The target is the Apea-like HEPN domain-containing protein from Gammaproteobacteria.

Target sequence: MNGAIFRQLNIPVELATEFLAVFSRMEYALKSTEFADGGPARVDPAWDRFANHIHERFTQLEDEHLAEAAKFLLEQRPRKQVLRDGRLQFVEQELEQGQRSTQQLLKMVRTVRNNLFHGGKYSPDGEVELGRNEHLIAASLEILKQCRRLHEGVLNSYER

Starting minibinder: SAEDLSIEELKLLIIRGITDEDDAEVEELDEAPIDSETAQELLDFFEKYFGDVDTPRARRVREILERKAQ

Predicted structure:
Amino acid sequence: MNGAIFRQLNIPVELATEFLAVFSRMEYALKSTEFADGGPARVDPAWDRFANHIHERFTQLEDEHLAEAAKFLLEQRPRKQVLRDGRLQFVEQELEQGQRSTQQLLKMVRTVRNNLFHGGKYSPDGEVELGRNEHLIAASLEILKQCRRLHEGVLNSYER
Amino acid sequence: SAEDLSIEELKLLIIRGITDEDDAEVEELDEAPIDSETAQELLDFFEKYFGDVDTPRARRVREILERKAQ
Repeated sequence: MNGAIFRQLNIPVELATEFLAVFSRMEYALKSTEFADGGPARVDPAWDRFANHIHERFTQLEDEHLAEAAKFLLEQRPRKQVLRDGRLQFVEQELEQGQRSTQQLLKMVRTVRNNLFHGGKYSPDGEVELGRNEHLIAASLEILKQCRRLHEGVLNSYER
Repeated sequence: SAEDLSIEELKLLIIRGITDEDDAEVEELDEAPIDSETAQELLDFFEKYFGDVDTPRARRVREILERKAQ
């Protein structure tokens, strides 16, 4: 594994590390509550069920930083990595009709994490604007910190 | 060189070592030349985020960091 990847992404390394650690900790917290999916071979965090469970409380939060983070993620959505004709490409994600906004937001957060976590080929040139990766990561971290507090079982598991 | 990792890159090895299906990151962490002061900082980071995770990989990572921090 090439540990130098963050130097090449031109983003604050401490911010990226915090986001990835918080994300990973959140996944373990979800898997220790009712928000676990899977079977005997593996357990996956049930992000969509969690998002839908907390949606009403999330939409009632009155925090300007949270509102700006949510707006940014939904309007300036991270691109999704796909493989087309044997080539890695980044494509725009469409918002699915009928999904609650909290579910859409956590989908965007997971996309940001996947782009960073598996980004051995992630290129800053895939971002047409300077500072965009930093904004995506900072907004995603804010969403996670606010969401984890909206379910007592998840919060208790996270804080253990 | 790949063995000359910053502390933040070492934190990435810890995160990936706990979450990936492959032991490569854990072995890279074990082989890395890490002095005791750096290992203690990594152990503090590990305990902050993963201290209560009880999986074989998390136990292995803790063992590596504790040994290097001595």

Every structure and binding outcome here is predicted by computer, not measured.

## Ile15→Trp

Ile15, in the binder's first helix, rests against target Leu20 and Ala21. What does Ile15→Trp do? The mutant scores far below the starting design and cannot be placed reliably on the target. The indole ring is probably too bulky here.

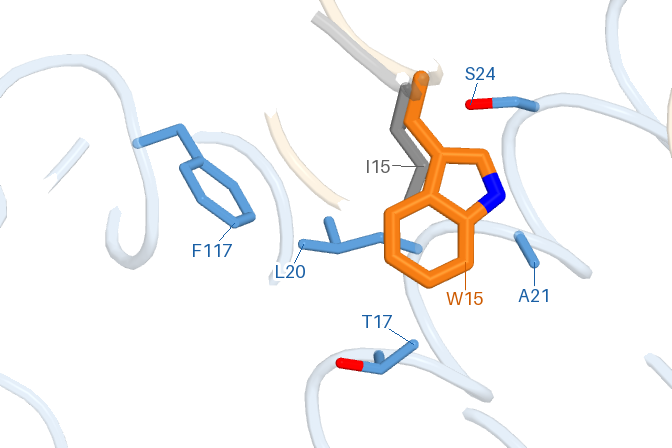
Ile15→Trp, with the old side chain gray, the new one orange, and target residues including Leu20 and Ala21 blue. Throughout, dashed lines are the polar contacts of just the one model drawn; the description keeps to bonds found in a majority of the models.

## Tyr49→Trp and Phe50→His

In the binder's third helix, Tyr49 touches target Ala21 and Phe50 touches target Ser24. How do Tyr49→Trp and Phe50→His fare? They are expected to hurt. The binder's placement becomes uncertain, and neither mutation can be blamed alone.

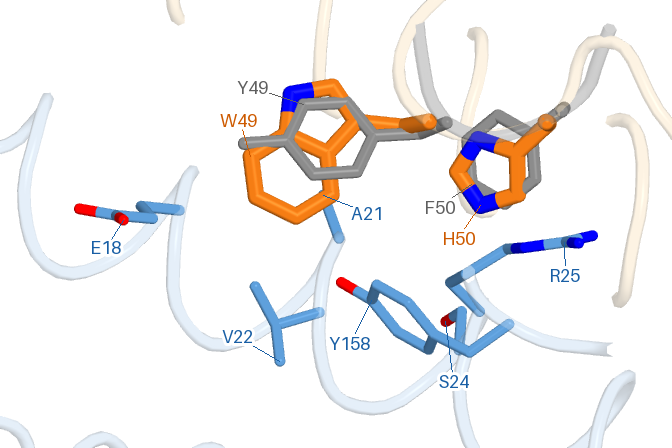
Tyr49→Trp and Phe50→His, overlaid on the earlier design's pose, near target Ala21 and Ser24.

## Tyr49→Gln and Asp52→Trp

Binder loop residue Asp52 forms a salt bridge with target Arg25 and touches target Arg160. What if Asp52→Trp accompanies Tyr49→Gln, beside target Ala21? Predicted binding is worse, with no dependable arrangement. Losing either the charge pair or the tyrosine's packing could be responsible.

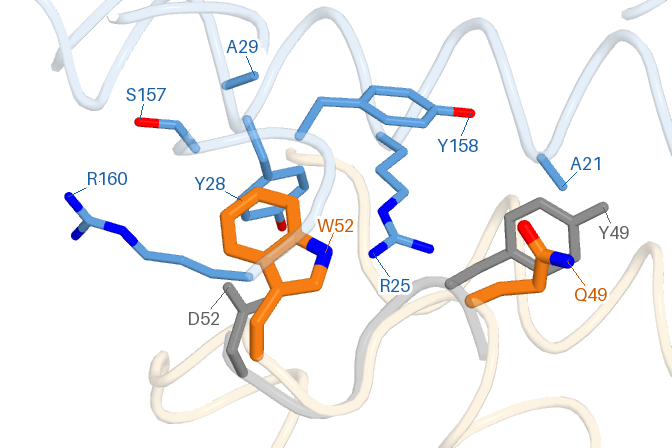
Tyr49→Gln and Asp52→Trp near target Ala21, Arg25 and Arg160.

## Phe50→Arg

What happens when Phe50→Arg replaces the ring against target Ser24 with a positive charge? The mutant scores far below the start, and its position is unresolved. Lost packing and repulsion from nearby target Arg25 are plausible causes.

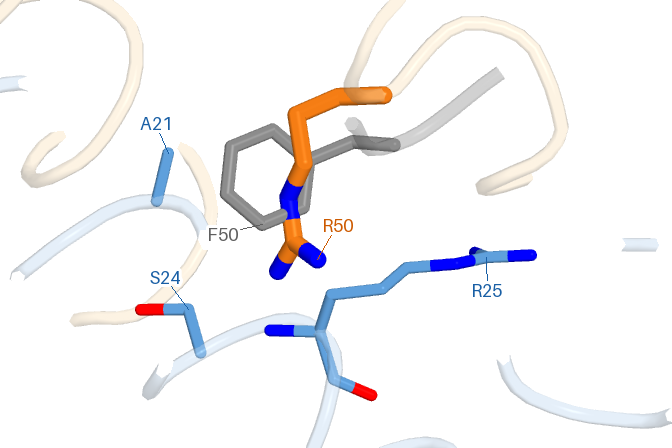
Phe50→Arg near target Ala21, Ser24 and Arg25.

## Glu9→Asp and Tyr49→Leu

Glu9, in the binder's first helix, touches target Gly3 and pairs with target Arg7. What follows from Glu9→Asp, plus Tyr49→Leu against target Ala21? The pair is expected to hurt greatly and yields no trustworthy complex. Both side chains lose reach, though their effects cannot be separated.

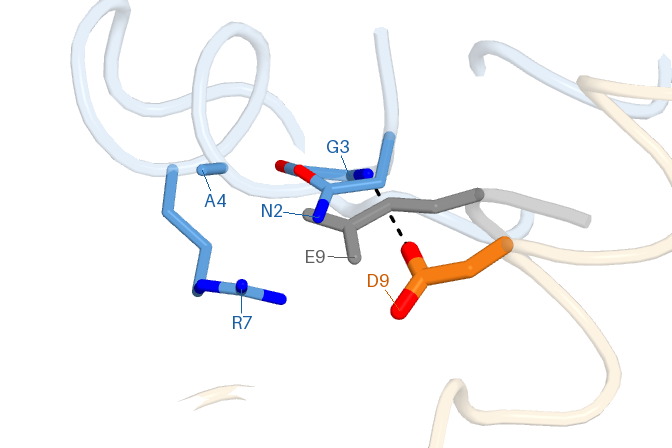
Glu9→Asp near target Gly3 and Arg7.

## Glu9→Phe and Asp20→Ala

Binder loop residue Asp20 lies against target Phe117. Suppose Asp20→Ala trims it while Glu9→Phe removes the charge facing target Arg7: what then? This mutant is predicted to bind worse. Its placement is too uncertain for contacts to explain why.

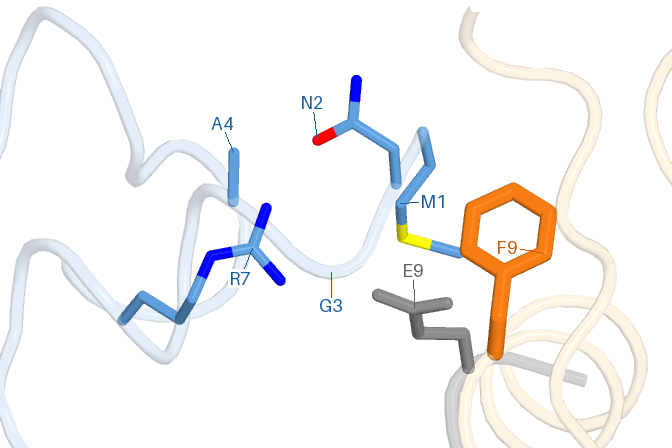
Glu9→Phe near target Met1, Gly3 and Arg7.

## Thr19→Asp

Thr19, ending the binder's first helix, only grazes target Ser24 and Phe117. What does Thr19→Asp bring? It is expected to help, and this mutant becomes the best design so far. Asp19 forms a salt bridge with target Arg113, which apparently outweighs both the like charge of nearby target Glu27 and the lost bridge between binder Glu9 and target Arg7.

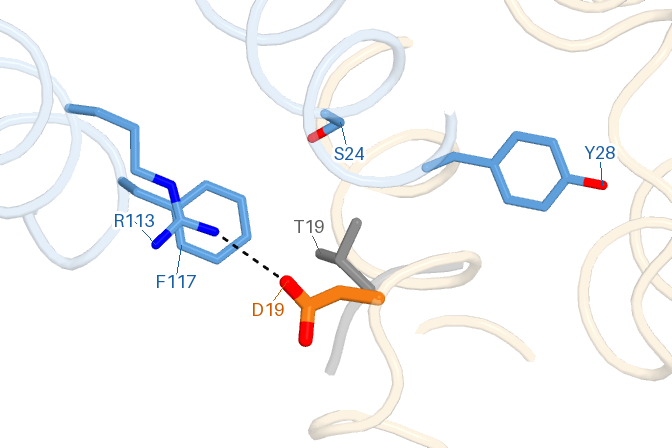
Thr19→Asp near target Ser24, Arg113 and Phe117.

## Ile15→Tyr and Arg16→Ile

Arg16, in the binder's first helix, leans on target Phe117 and hydrogen-bonds to its backbone. How does Arg16→Ile fare alongside Ile15→Tyr, at target Leu20 and Ala21? The mutant scores far below the best design so far, without a reliable placement. Isoleucine's side chain cannot make that hydrogen bond, and tyrosine may crowd position 15.

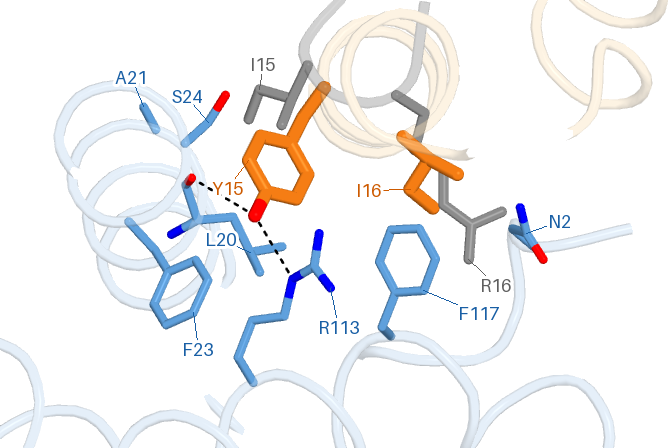
Ile15→Tyr and Arg16→Ile near target Leu20, Ala21 and Phe117.

## Tyr49→Phe and Asp52→Gln

Binder Tyr49 now touches target Ala21 and Val22 and makes a backbone hydrogen bond to target Arg25, the salt-bridge partner of binder Asp52. What do Tyr49→Phe and Asp52→Gln do? They are expected to hurt. The binder shifts, Phe49 keeps only target Ala21, and Gln52 hydrogen-bonds to the backbone of target Arg160. That may be poor compensation for both links to Arg25.

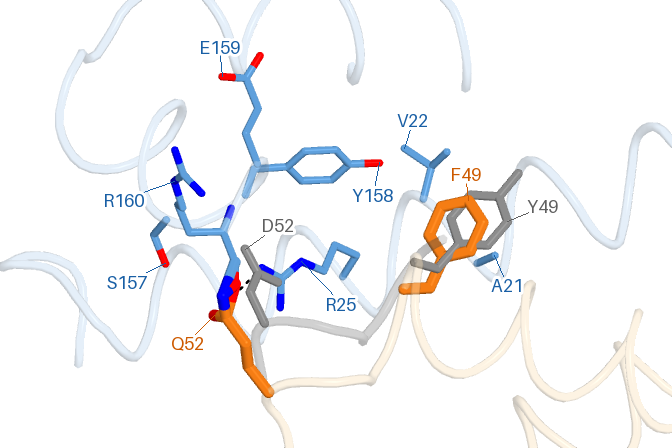
Tyr49→Phe and Asp52→Gln near target Ala21, Arg25 and Arg160.

## Phe45→Gln

Phe45, in the binder's third helix, covers target Thr17 and Ala21. What comes of Phe45→Gln? Predicted binding is far worse, and no convincing complex emerges. A flexible polar amide probably covers those methyl groups less well than a nonpolar ring.

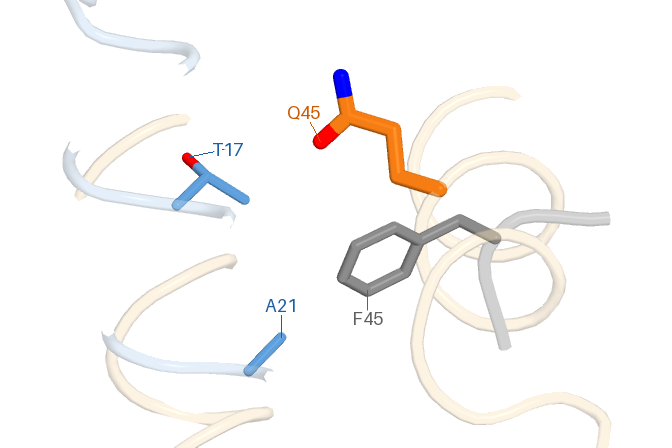
Phe45→Gln near target Thr17 and Ala21.

## Lys11→Gln

Lys11, in the binder's first helix, also meets target Thr17. Does Lys11→Gln matter? It is expected to hurt greatly, leaving the binder's position in doubt. Lysine's long hydrocarbon stem or its charge may count, but this contact hardly explains so large a drop.

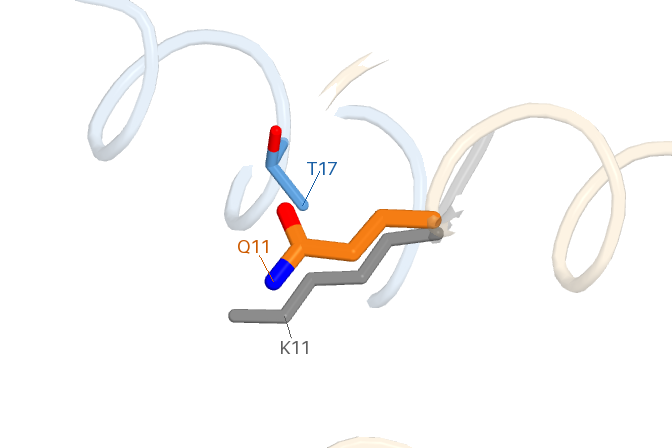
Lys11→Gln beside target Thr17.

## Tyr49→Phe

What if Tyr49→Phe alone removes the hydroxyl from the ring on target Ala21 and Val22? The mutant scores below the best design so far. Phe49 retains both contacts and the backbone hydrogen bond to target Arg25, but the binder shifts and its Phe50 leaves target Ala21. The hydroxyl seems to matter, though the local contacts do not show why.

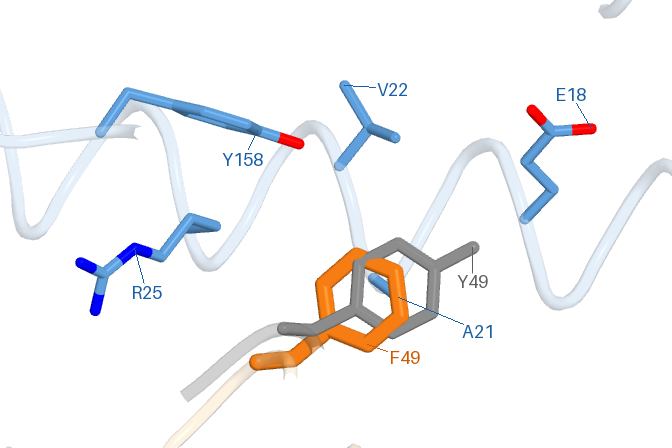
Tyr49→Phe near target Ala21, Val22 and Arg25.

## Tyr49→Trp

And if Tyr49→Trp sets a larger ring on that same patch? This mutant is predicted to bind worse. Trp49 still touches target Ala21 and Val22, but the hydrogen bond to target Arg25 disappears, and binder Phe45 loses target Ala21. The extra bulk may disturb neighboring packing.

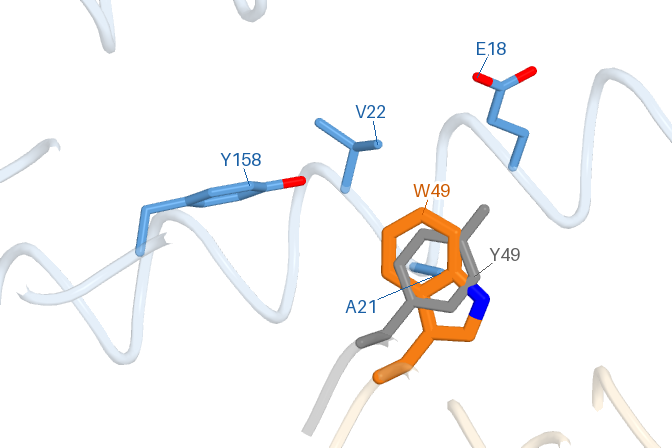
Tyr49→Trp near target Ala21, Val22 and Tyr158.

## Leu12→Trp and Glu25→Arg

Leu12, in the binder's first helix, touches target Met1 and Phe6, while Glu25, in its second, has no steady partner on the target. What do Leu12→Trp and Glu25→Arg produce? The mutant scores far above the best design so far, and both mutations are carried forward.

The binder shifts, and Trp12 nestles among target Phe6, Leu9, Thr17, Leu20 and Leu116, hydrogen-bonding to Thr17. Binder Arg25 only brushes target Met1 and Asn2. Filling a hydrophobic pocket is a plausible reason, though this mutant cannot apportion credit.

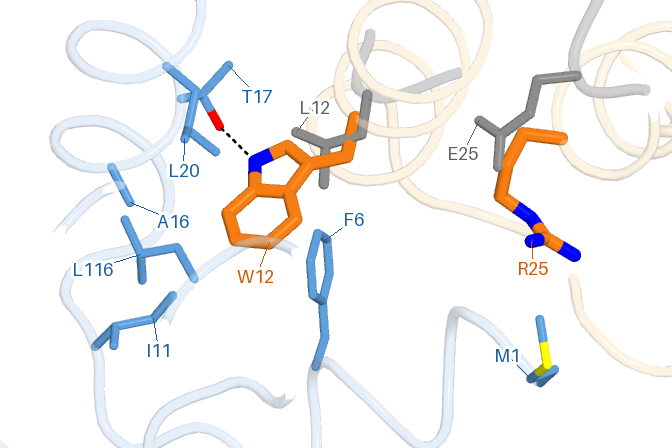
Leu12→Trp and Glu25→Arg with target Phe6, Thr17, Leu20 and Leu116.

## Glu9→Met and Trp12→His

Binder Glu9 now rests on target Phe6, beside the pocket holding binder Trp12. How do Glu9→Met and Trp12→His fare? They are expected to hurt badly, and the complex becomes uncertain. Smaller, more polar histidine probably underfills the pocket, although methionine may contribute.

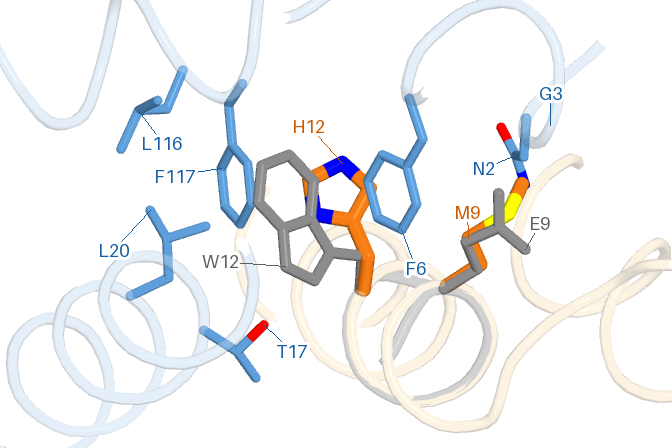
Glu9→Met and Trp12→His, overlaid on the earlier design's pose, near target Phe6, Thr17 and Leu20.

## Glu27→Arg

Glu27, in the binder's second helix, makes no lasting contact with the target. Does Glu27→Arg change anything? The mutant is predicted to bind better and becomes the best design so far. Arg27 finds no steady partner either, but binder Glu21 gains a salt bridge to target Arg42, while binder Asp20 loses one to target Arg113. The effect is presumably indirect, perhaps through overall charge.

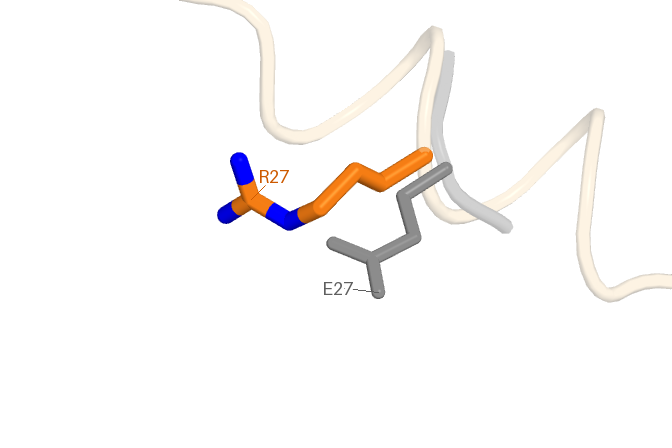
Glu27→Arg, with no target residue close enough to be drawn.

## Trp12→Leu

Binder Trp12 now contacts target Ile5, Phe6, Ile11, Thr17, Leu20, Leu116 and Phe117. What happens when Trp12→Leu restores the original residue? Predicted binding is far worse. Leucine reaches only target Asn2 and Phe6, and the hydrogen bond to Thr17 is gone. Since binder Arg25 remains, this isolates the tryptophan's value, which likely lies in filling the pocket.

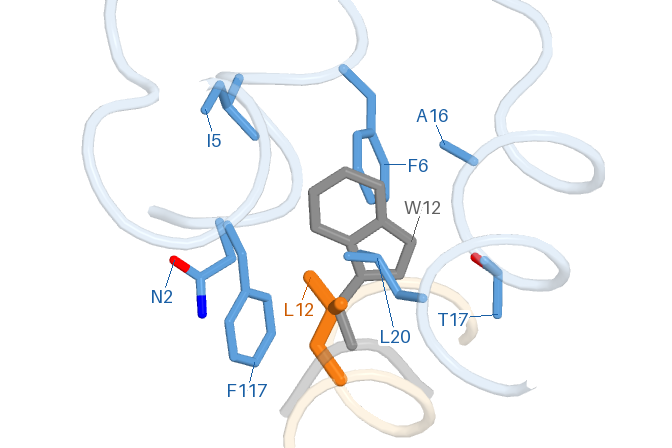
Trp12→Leu near target Asn2, Phe6, Thr17 and Leu20.

## Asp20→Leu

Binder loop residue Asp20 now has no consistent target contact. What does Asp20→Leu do? It scores far below the best design so far. Leu20 reaches target Phe117, but binder Trp12 loses target Ile11 and Phe117, and binder Glu21 loses its bridge to target Arg42. The new contact seems to displace more useful ones.

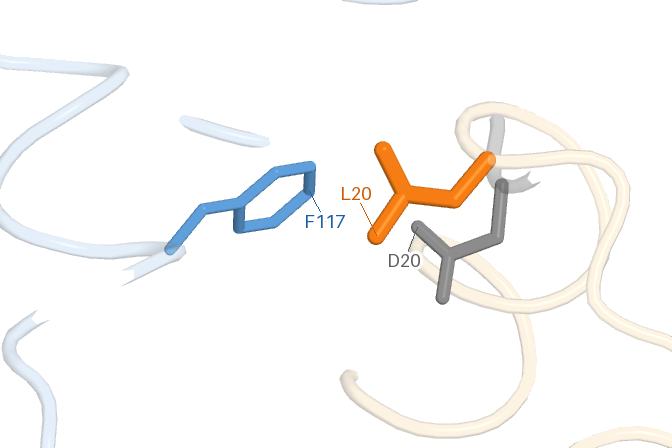
Asp20→Leu beside target Phe117.

## Arg16→Asp

Binder Arg16 still lies against target Phe117, hydrogen-bonded to its backbone. What follows from Arg16→Asp? It is expected to hurt. Asp16 keeps touching Phe117 but loses the hydrogen bond, and binder Trp12 slips off target Leu116. A short acid probably cannot replace a long hydrogen-bond donor.

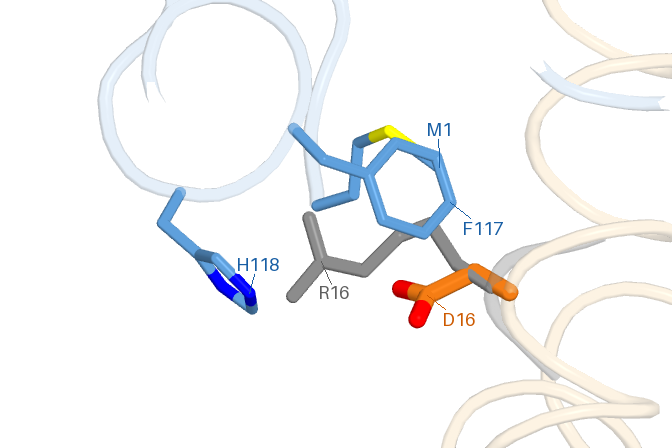
Arg16→Asp near target Met1, Phe117 and His118.

## What the target wants

The best design overall carries Leu12→Trp, Thr19→Asp, Glu25→Arg and Glu27→Arg. It is predicted to bind far better than the start, with a confidently modelled interface.

Final sequence: SAEDLSIEELKWLIIRGIDDEDDARVRELDEAPIDSETAQELLDFFEKYFGDVDTPRARRVREILERKAQ

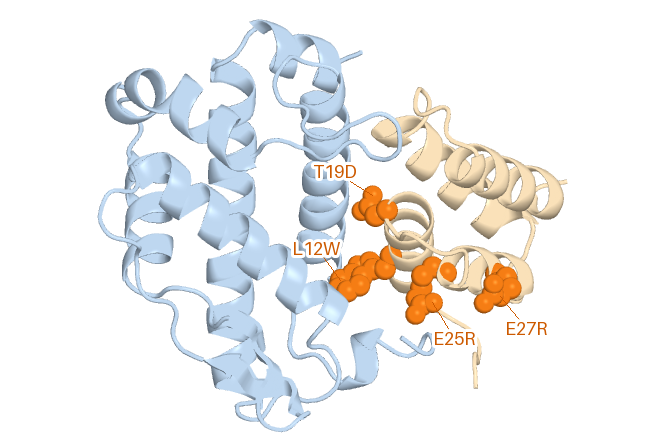
The final complex, with the target pale blue, the binder pale orange and the mutated side chains as orange spheres.

Above all, the predictions favor tryptophan at binder position 12, filling the hydrophobic pocket around target Phe6, Leu20 and Leu116 while hydrogen-bonding to target Thr17. Around it they favor keeping the binder's compact Ile15, long Lys11, and aromatic Phe45, Tyr49 and Phe50, which together cover the target helix from Thr17 to Arg25.

Among polar contacts, they favor aspartates at binder positions 19 and, less certainly, 52, facing target Arg113 and Arg25 respectively, and arginine at 16 to reach the backbone of target Phe117. Binder Arg27 is expected to help indirectly, while binder Arg25 is never tested alone.

The predictions disfavor large rings at binder position 15, smaller residues at 12, glutamine at 11 or 45, arginine at 50, leucine at 20, and even conservative replacements for Tyr49.